User: The target is a DUF4286 family protein from Bacteroidota: MEVKESTANEMLYNVTVSIEPSLEPDWLLWMQTIHIPEVLKTQCFSRCVLSKVNGNEPNECTYSILYWAKDQVALNHYFNTYAEELQQQHKLRYDGNFVAFRTTMDLINTILA

The starting binder is an antibody Fv: VH: QVQLQESGAELVRPGASVKLSCKASGYIFRHYRMNWVKQRPGQGLEWIGNINPYFGGTNYNQKFKDKATLTVDKSSNTAYIQLSSPTSEDSAVYYCTRFDIYDNYWGQGTTLTVSA VL: DIQLTQSPALMSASPGEKVTMTCSASSSVLVLYWYQQKPRSSPKPWIYLTSNLSSGVPARFSGSGSGTSYSLTISSMEAEDAATYYCQQFTNYDVTFGGGTKLELK

Here is the predicted structure of the unmutated complex.
Amino acid sequence: MEVKESTANEMLYNVTVSIEPSLEPDWLLWMQTIHIPEVLKTQCFSRCVLSKVNGNEPNECTYSILYWAKDQVALNHYFNTYAEELQQQHKLRYDGNFVAFRTTMDLINTILA
Amino acid sequence: QVQLQESGAELVRPGASVKLSCKASGYIFRHYRMNWVKQRPGQGLEWIGNINPYFGGTNYNQKFKDKATLTVDKSSNTAYIQLSSPTSEDSAVYYCTRFDIYDNYWGQGTTLTVSA
Amino acid sequence: DIQLTQSPALMSASPGEKVTMTCSASSSVLVLYWYQQKPRSSPKPWIYLTSNLSSGVPARFSGSGSGTSYSLTISSMEAEDAATYYCQQFTNYDVTFGGGTKLELK
Repeated sequence: MEVKESTANEMLYNVTVSIEPSLEPDWLLWMQTIHIPEVLKTQCFSRCVLSKVNGNEPNECTYSILYWAKDQVALNHYFNTYAEELQQQHKLRYDGNFVAFRTTMDLINTILA
Repeated sequence: QVQLQESGAELVRPGASVKLSCKASGYIFRHYRMNWVKQRPGQGLEWIGNINPYFGGTNYNQKFKDKATLTVDKSSNTAYIQLSSPTSEDSAVYYCTRFDIYDNYWGQGTTLTVSA
Repeated sequence: DIQLTQSPALMSASPGEKVTMTCSASSSVLVLYWYQQKPRSSPKPWIYLTSNLSSGVPARFSGSGSGTSYSLTISSMEAEDAATYYCQQFTNYDVTFGGGTKLELK
């Protein structure tokens, strides 16, 4: 009988960012090539999904950046060690031109079709 | 204005460890990874790796993982590359470079000669 | 790792000729960069974000492409354009250079 690895309590970390529309192309490229990779290189997260939030307003530039952490320990390590400086990296570049909202979530289940 | 000032040319014997430096100015050092690139005479550009100056985290090209060690000194805004057990294959120009989506800056290069 | 293959490795052009060189990626990249390098000099940024000319680059240069296929074009060769050109990408902070295209004046 093969021993199965016990299921860890995965955590999700979502950052919702609204970016000034004139900066959207710059921000998207920087996020994908520099910032999200920096966050993943901390090894606190295994995956990131970047999505544009579809809204009813023209010119709305709101995005979800969703990260997967192995467990609460990994997520706490990120916040205690890396988060402040990585958030400063973003702020230095875009301050005055964005708002961000941050949410942590317990992953209940992933259900495939 | 961004400047990357590399150390002067080095002549070393095979096996004698060597450490090259790159002093950065004109930007916030801790917010950009520093990259190192090798170019042998008449050859192309090879990326060695980079280092996050604030956290110290490194990425290496697998080819150089056992050859190069990247470090920084945050107080002097200086990045270093240390080459272990140099051979004639390590004779090259070594560049430090800072990549960003718009602005890519290169040092002037340091020539390393490993002589028997 | 993403591999970049530049073609041709060596080419010649006379003044006034159109020059096109290519850079192929083993998997899709978002953007591509080009550098010009002359002997005994560091590489100089030439084209950034696939199609934008770096400061001081003559308007006869252009870059294009997407996905896995990119090119650098000189609409009319000039003697000063003789150099080696490298393409470069970075994805997930991993950096790759192409092997270079050496362009000689004929």

Where do they meet?

Expert: The modelled site is helical, spanning target Asp26 to Lys41 and Thr81 to Arg93. Antibody residues carry H: or L: for heavy or light chain, numbered sequentially along each; target residues have no prefix. All structures and binding effects here are computed rather than measured, and may be mistaken.

User: H:Phe55 in CDR-H2 lies against Tyr82, Glu85 and Leu86, and H:Tyr102 in CDR-H3 hydrogen-bonds to Asp26. How does H:F55I + H:Y102F affect the bound state?

Expert: It is predicted to be greatly destabilised, so the starting design remains the current lead. No reliable pose emerges. Losing the ring at H:55 or the hydroxyl at H:102 could matter, but this step cannot separate them.

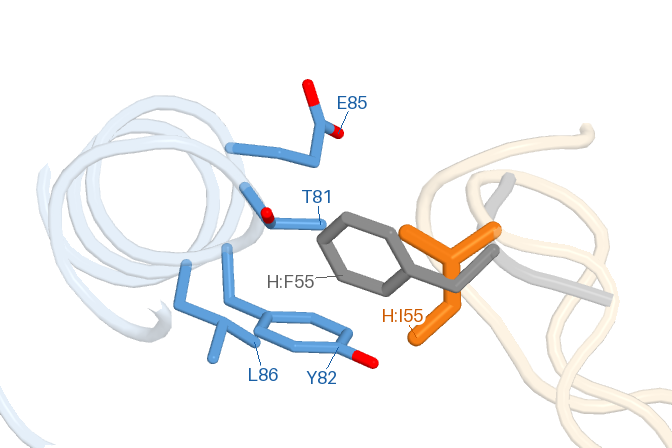
H:F55I is overlaid on the earlier pose, with the old side chain gray, the new one orange, and target residues including Tyr82, Glu85 and Leu86 blue. In every panel, a dashed line is a polar contact in that particular model; the description keeps to bonds found in a majority of the models.

User: L:Asn92 in CDR-L3 only grazes Pro37 and Lys41. Would L:N92A make a poorer binder?

Expert: No, a far better one in the prediction, and it becomes the current lead. L:Ala92 rests against Glu38 and forms a backbone-to-backbone hydrogen bond with Thr33. Elsewhere, H:Ile101 gains contact with Thr33, L:Leu30 with Leu29, and L:Tyr93 with Pro37. The smaller side chain probably lets the loop settle closer to the helix.

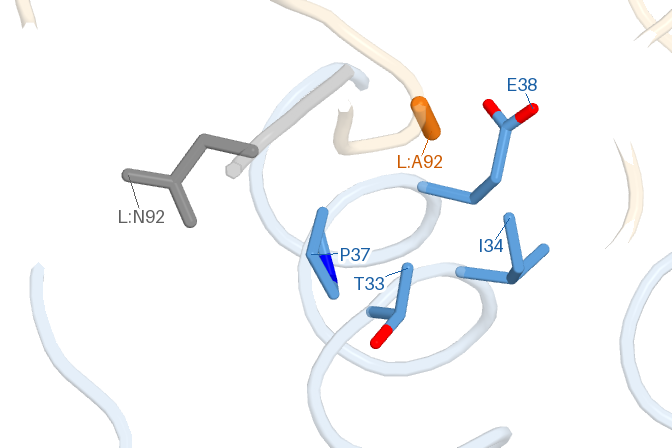
L:N92A appears beside Thr33, Pro37 and Glu38, with the old binder overlaid on the new pose.

User: H:Arg33 in CDR-H1 forms a salt bridge with Glu38. Any binding penalty from H:R33A?

Expert: Yes, a large predicted penalty, so arginine stays. Alanine hardly reaches Glu38, probably leaving that buried or partly covered acid short of a positive partner.

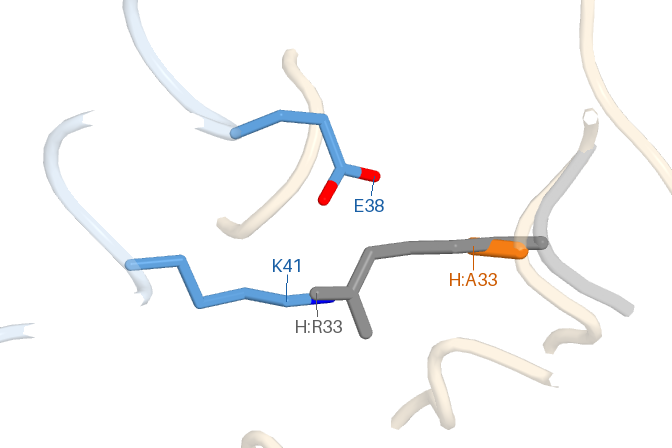
H:R33A is shown with Glu38 and Lys41.

User: L:Leu30 in CDR-L1 touches Leu29 and Gln32. What does L:L30V do to the bound state?

Expert: The modelled complex is destabilised, and the change is dropped. Valine touches Gln32 and Thr33 but misses Leu29. L:Val31 also shifts from Leu29 to Thr33, which L:Phe90 loses. Leucine's extra reach seems useful for covering hydrophobic Leu29.

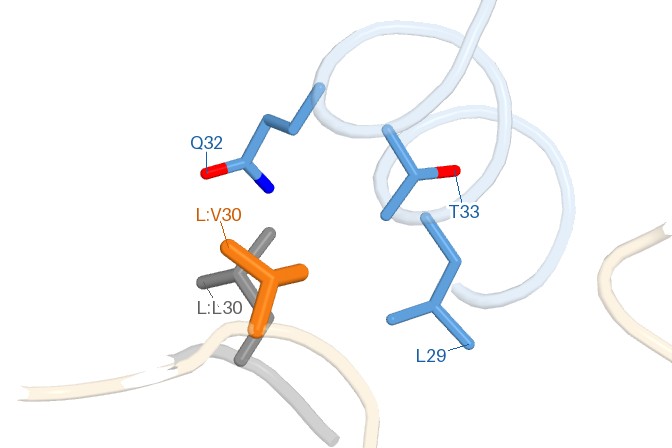
L:L30V is shown with Leu29, Gln32 and Thr33.

User: Suppose L:L30R replaces that same leucine against Leu29 and Gln32. Is the binder poorer?

Expert: Yes, it is predicted to be poorer, so leucine stays. Arginine lies along Gln32 and hydrogen-bonds to it, but also gives up Leu29. A new polar bond apparently does not repay the lost nonpolar contact.

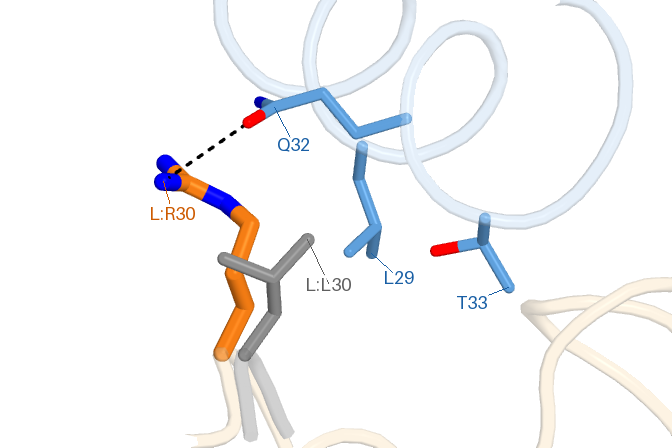
L:L30R appears beside Leu29, Gln32 and Thr33.

User: L:Phe90 in CDR-L3 sits against Thr33 and Ile34. Does L:F90S carry a penalty?

Expert: Yes, a heavy computed one, and the current lead stands. Serine scarcely meets Thr33, and H:Ile101 loses that residue, although H:His31 gains a hydrogen bond to Glu85. Replacing a ring with a small polar group probably leaves a gap.

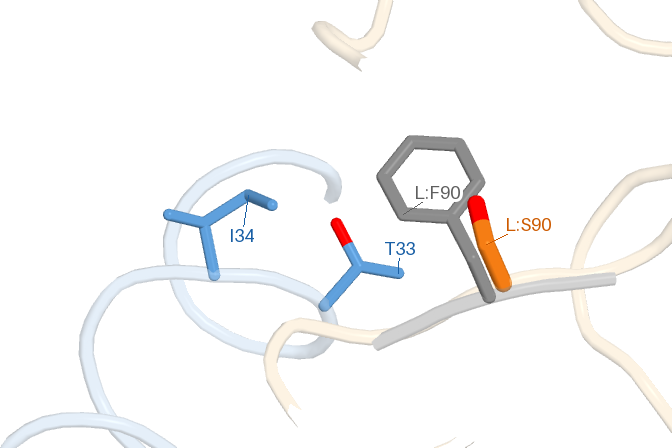
L:F90S is shown with Thr33 and Ile34.

User: H:Ile101 in CDR-H3 nestles against Leu29, Trp30 and Thr33. How would you characterise the impact of H:I101D?

Expert: The bound state is predicted to be strongly destabilised, so isoleucine stays. There is no dependable pose to inspect. Aspartate would have to shed water to enter this largely nonpolar patch, which is a likely cost.

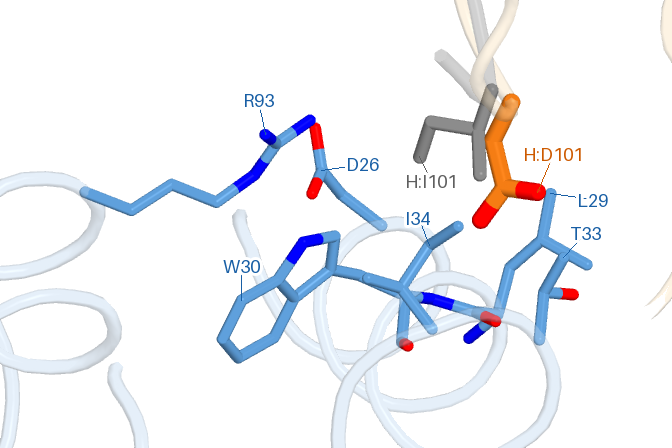
H:I101D is overlaid on the earlier pose near Leu29, Trp30, Thr33 and Ile34.

User: H:Tyr54 in CDR-H2 leans on Glu85. Would H:Y54K weaken the binder?

Expert: Yes, weaker binding is expected, and tyrosine is kept. Lysine still touches Glu85, but no salt bridge appears. H:Arg30 and H:His31 gain contacts with Glu85, while H:His31 loses Gln89 and H:Phe55 loses Leu86. The ring may help position its neighbours in a way that an opposite charge cannot replace.

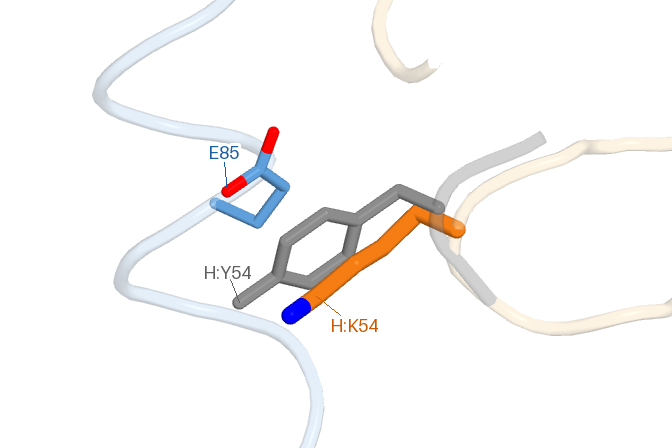
H:Y54K appears beside Glu85.

User: L:Tyr93 in CDR-L3 covers Pro37 and Lys41. Any cost to L:Y93K?

Expert: Yes, a severe predicted cost, so the current lead holds. No trustworthy pose is available. Lysine plausibly offers Pro37 a poorer nonpolar surface while bringing a like charge towards Lys41.

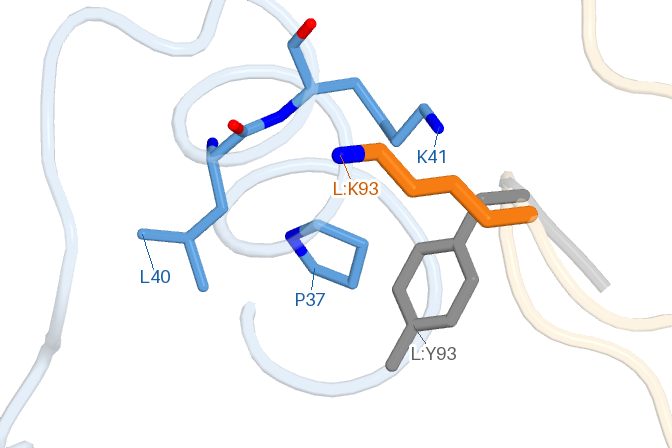
L:Y93K is overlaid on the earlier pose near Pro37, Leu40 and Lys41.

User: H:His31 in CDR-H1 touches Gln89 and Leu92, while H:Gly57 in CDR-H2 has no steady contact. How does H:H31F + H:G57I affect the complex?

Expert: It is stabilised in the prediction, and both changes enter the current lead. H:Phe31 keeps the same partners, and H:Ile57 reaches Lys41. Phenylalanine may suit Leu92 better, and isoleucine may cover the lysine's hydrocarbon stem, but neither can be credited alone.

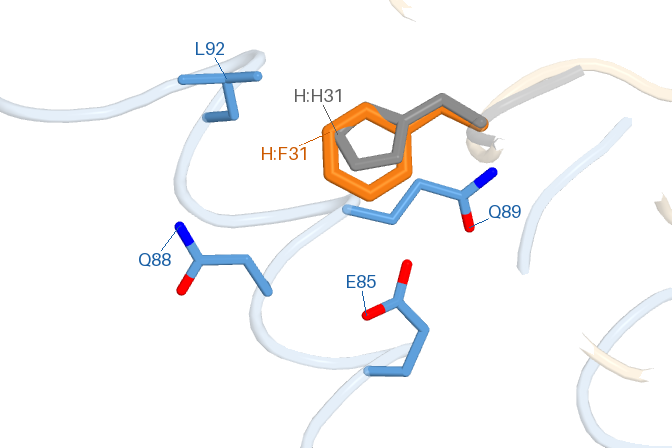
H:H31F is shown with Glu85, Gln88, Gln89 and Leu92.

User: L:Thr91 in CDR-L3 contacts Thr33. With L:T91N present, is the binder poorer?

Expert: No, it is predicted to be about as good, and threonine stays. Asparagine also contacts Thr33, suggesting that either small polar residue serves here.

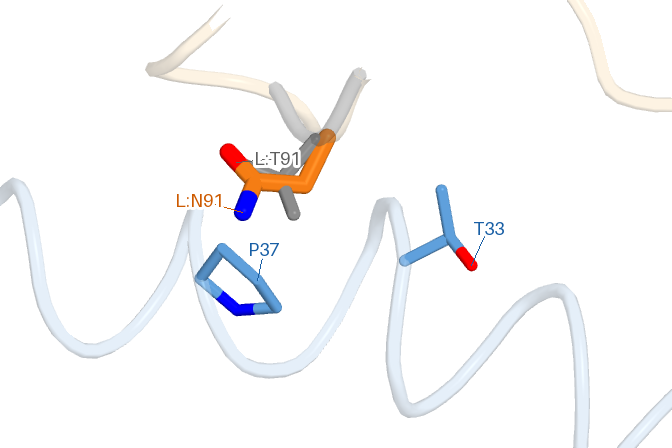
L:T91N appears beside Thr33 and Pro37.

User: Back at the salt bridge between H:Arg33 and Glu38, is there a penalty for H:R33Y?

Expert: Yes, a large one is computed, so arginine remains. Tyrosine presses against Glu38 without pairing charges, and L:Ala92 loses its contact there. Together with the alanine result, this suggests that the position needs positive charge and that bulk is no substitute.

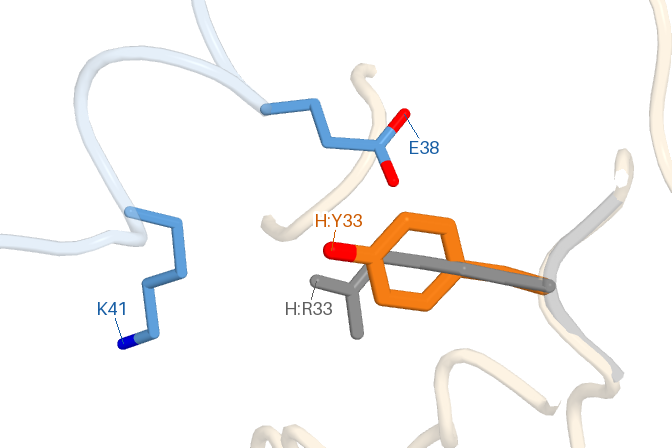
H:R33Y is shown with Glu38 and Lys41.

User: H:Phe55 meets Tyr82, Glu85 and Leu86, and L:Phe90 meets Thr33 and Ile34. What is the impact of H:F55M + L:F90Y?

Expert: The modelled bound state is destabilised, and neither change is kept. Methionine retains only Tyr82 and tyrosine only Ile34, although H:Phe31 picks up Glu85 and H:Ile57 picks up Tyr82. Thinner packing at either changed position could be responsible.

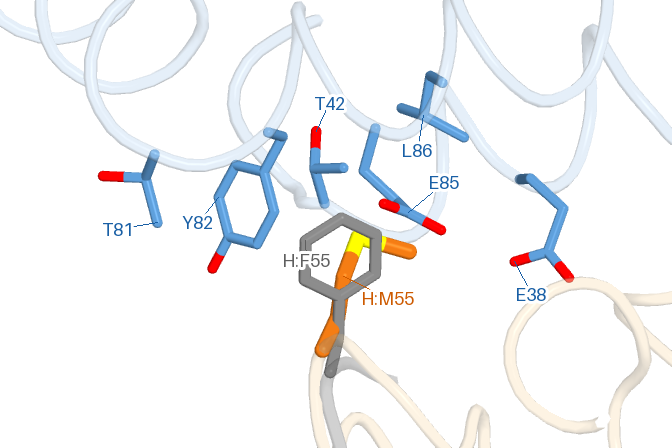
H:F55M appears among target residues including Tyr82, Glu85 and Leu86.

User: H:Phe31 rests on Gln89 and Leu92, and H:Tyr102 hydrogen-bonds to Asp26. Would H:F31H + H:Y102D give a poorer binder?

Expert: No, predicted binding is about the same, and the current lead stays. Histidine touches Gln89 and hydrogen-bonds to Glu85, while L:Tyr93 gains packing and a hydrogen bond with Glu38. H:Asp102 sits near the like charge of Asp26. The gains may offset that repulsion, or H:102 may simply contribute little.

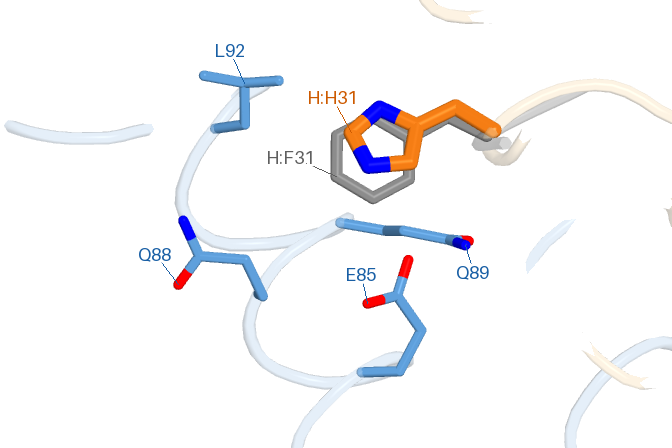
H:F31H is shown with Glu85, Gln88, Gln89 and Leu92.

User: H:Ile28 in CDR-H1 just brushes Leu92. Any penalty from H:I28A?

Expert: None is predicted, and no bonus either, so isoleucine stays. Alanine is similarly marginal, while H:Tyr32 gains contact with Leu92 and H:Phe31 with Glu85. This position seems peripheral.

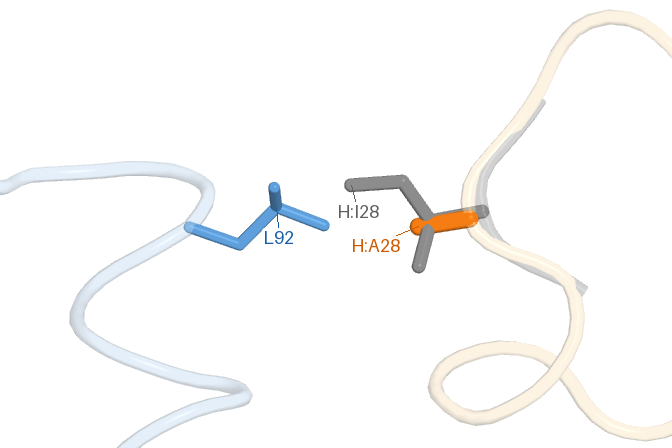
H:I28A appears beside Leu92.

User: L:Tyr93 still lies over Pro37 and Lys41. How does the bound state respond to L:Y93L?

Expert: It is predicted to be stabilised, and this becomes the current lead. Leucine keeps both partners, and H:Arg30 gains packing against Glu85. The local contacts do not explain the gain, though a compact aliphatic group may fit the proline more comfortably.

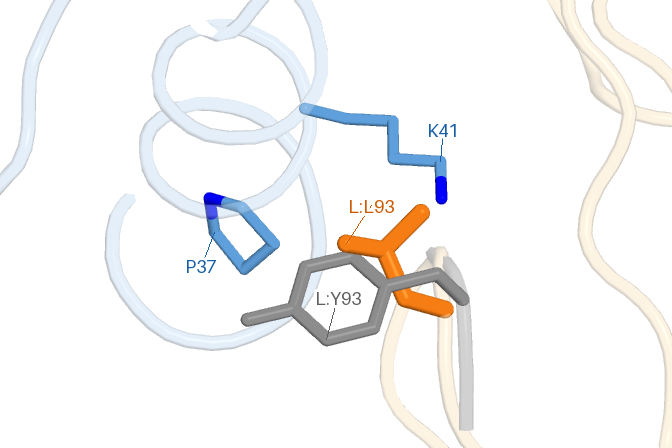
L:Y93L is shown with Pro37 and Lys41.

User: H:Asn52 in CDR-H2 hydrogen-bonds to Glu38. Suppose H:N52H is present: does binding suffer?

Expert: No, it is expected to be about as good, and asparagine is retained. Histidine hardly contacts Glu38, while H:Ile28 gains Leu92 and H:Phe31 gains Glu85 and Gln88. The hydrogen bond appears dispensable, or those contacts compensate.

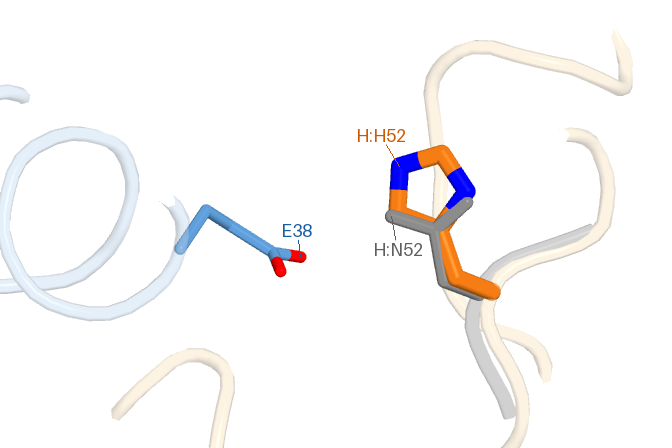
H:N52H appears beside Glu38.

User: H:Tyr32 in CDR-H1 skims Arg93, and L:Leu93 covers Pro37 and Lys41. Any penalty from H:Y32K + L:L93Y?

Expert: Yes, a large predicted penalty, so neither is kept. H:Lys32 brings positive charge close to target Arg93, while L:Tyr93 keeps leucine's partners. Restoring tyrosine undoes an earlier gain, and repulsion probably adds to the loss, though this step does not isolate the lysine.

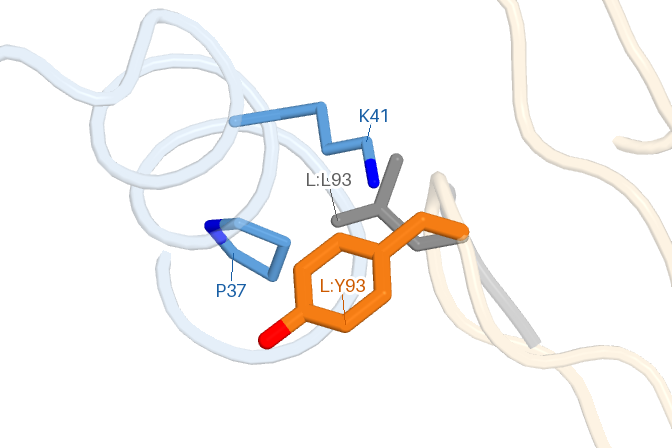
L:L93Y is shown with Pro37 and Lys41.

User: Which design is best overall?

Expert: The one carrying H:H31F + H:G57I + L:N92A + L:Y93L, which has a confidently modelled interface and is predicted to bind far better than the start.

Its sequence is: VH: QVQLQESGAELVRPGASVKLSCKASGYIFRFYRMNWVKQRPGQGLEWIGNINPYFGITNYNQKFKDKATLTVDKSSNTAYIQLSSPTSEDSAVYYCTRFDIYDNYWGQGTTLTVSA VL: DIQLTQSPALMSASPGEKVTMTCSASSSVLVLYWYQQKPRSSPKPWIYLTSNLSSGVPARFSGSGSGTSYSLTISSMEAEDAATYYCQQFTALDVTFGGGTKLELK

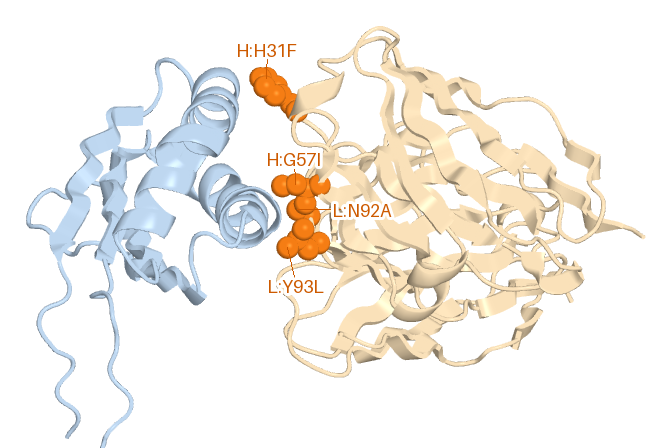
The whole final complex has the target pale blue and the binder pale orange, with side chains that differ from the start as orange spheres.

User: What does this target want from a binder?

Expert: The predictions favour nonpolar cover along the stretch from Leu29 to Lys41. That means isoleucine at H:101 against Leu29 and Trp30, leucine at L:30 reaching Leu29, phenylalanine at L:90 on Thr33, and leucine at L:93 over Pro37 and Lys41. At L:92 they favour a small alanine, which seems to let the backbone bond to Thr33.

The clearest charge preference is H:Arg33 paired with Glu38. Around Tyr82, Glu85 and Leu86, the predictions favour rings at H:54 and probably H:55, although the latter is only changed alongside other positions. H:Phe31 and H:Ile57 are supported as a pair. There appears to be more freedom at H:28, H:52, L:91 and perhaps H:102.

They argue against shrinking the main hydrophobic side chains, removing the charge at H:33, putting charge into the patch around Trp30, and placing lysine beside target Lys41 or, probably, Arg93.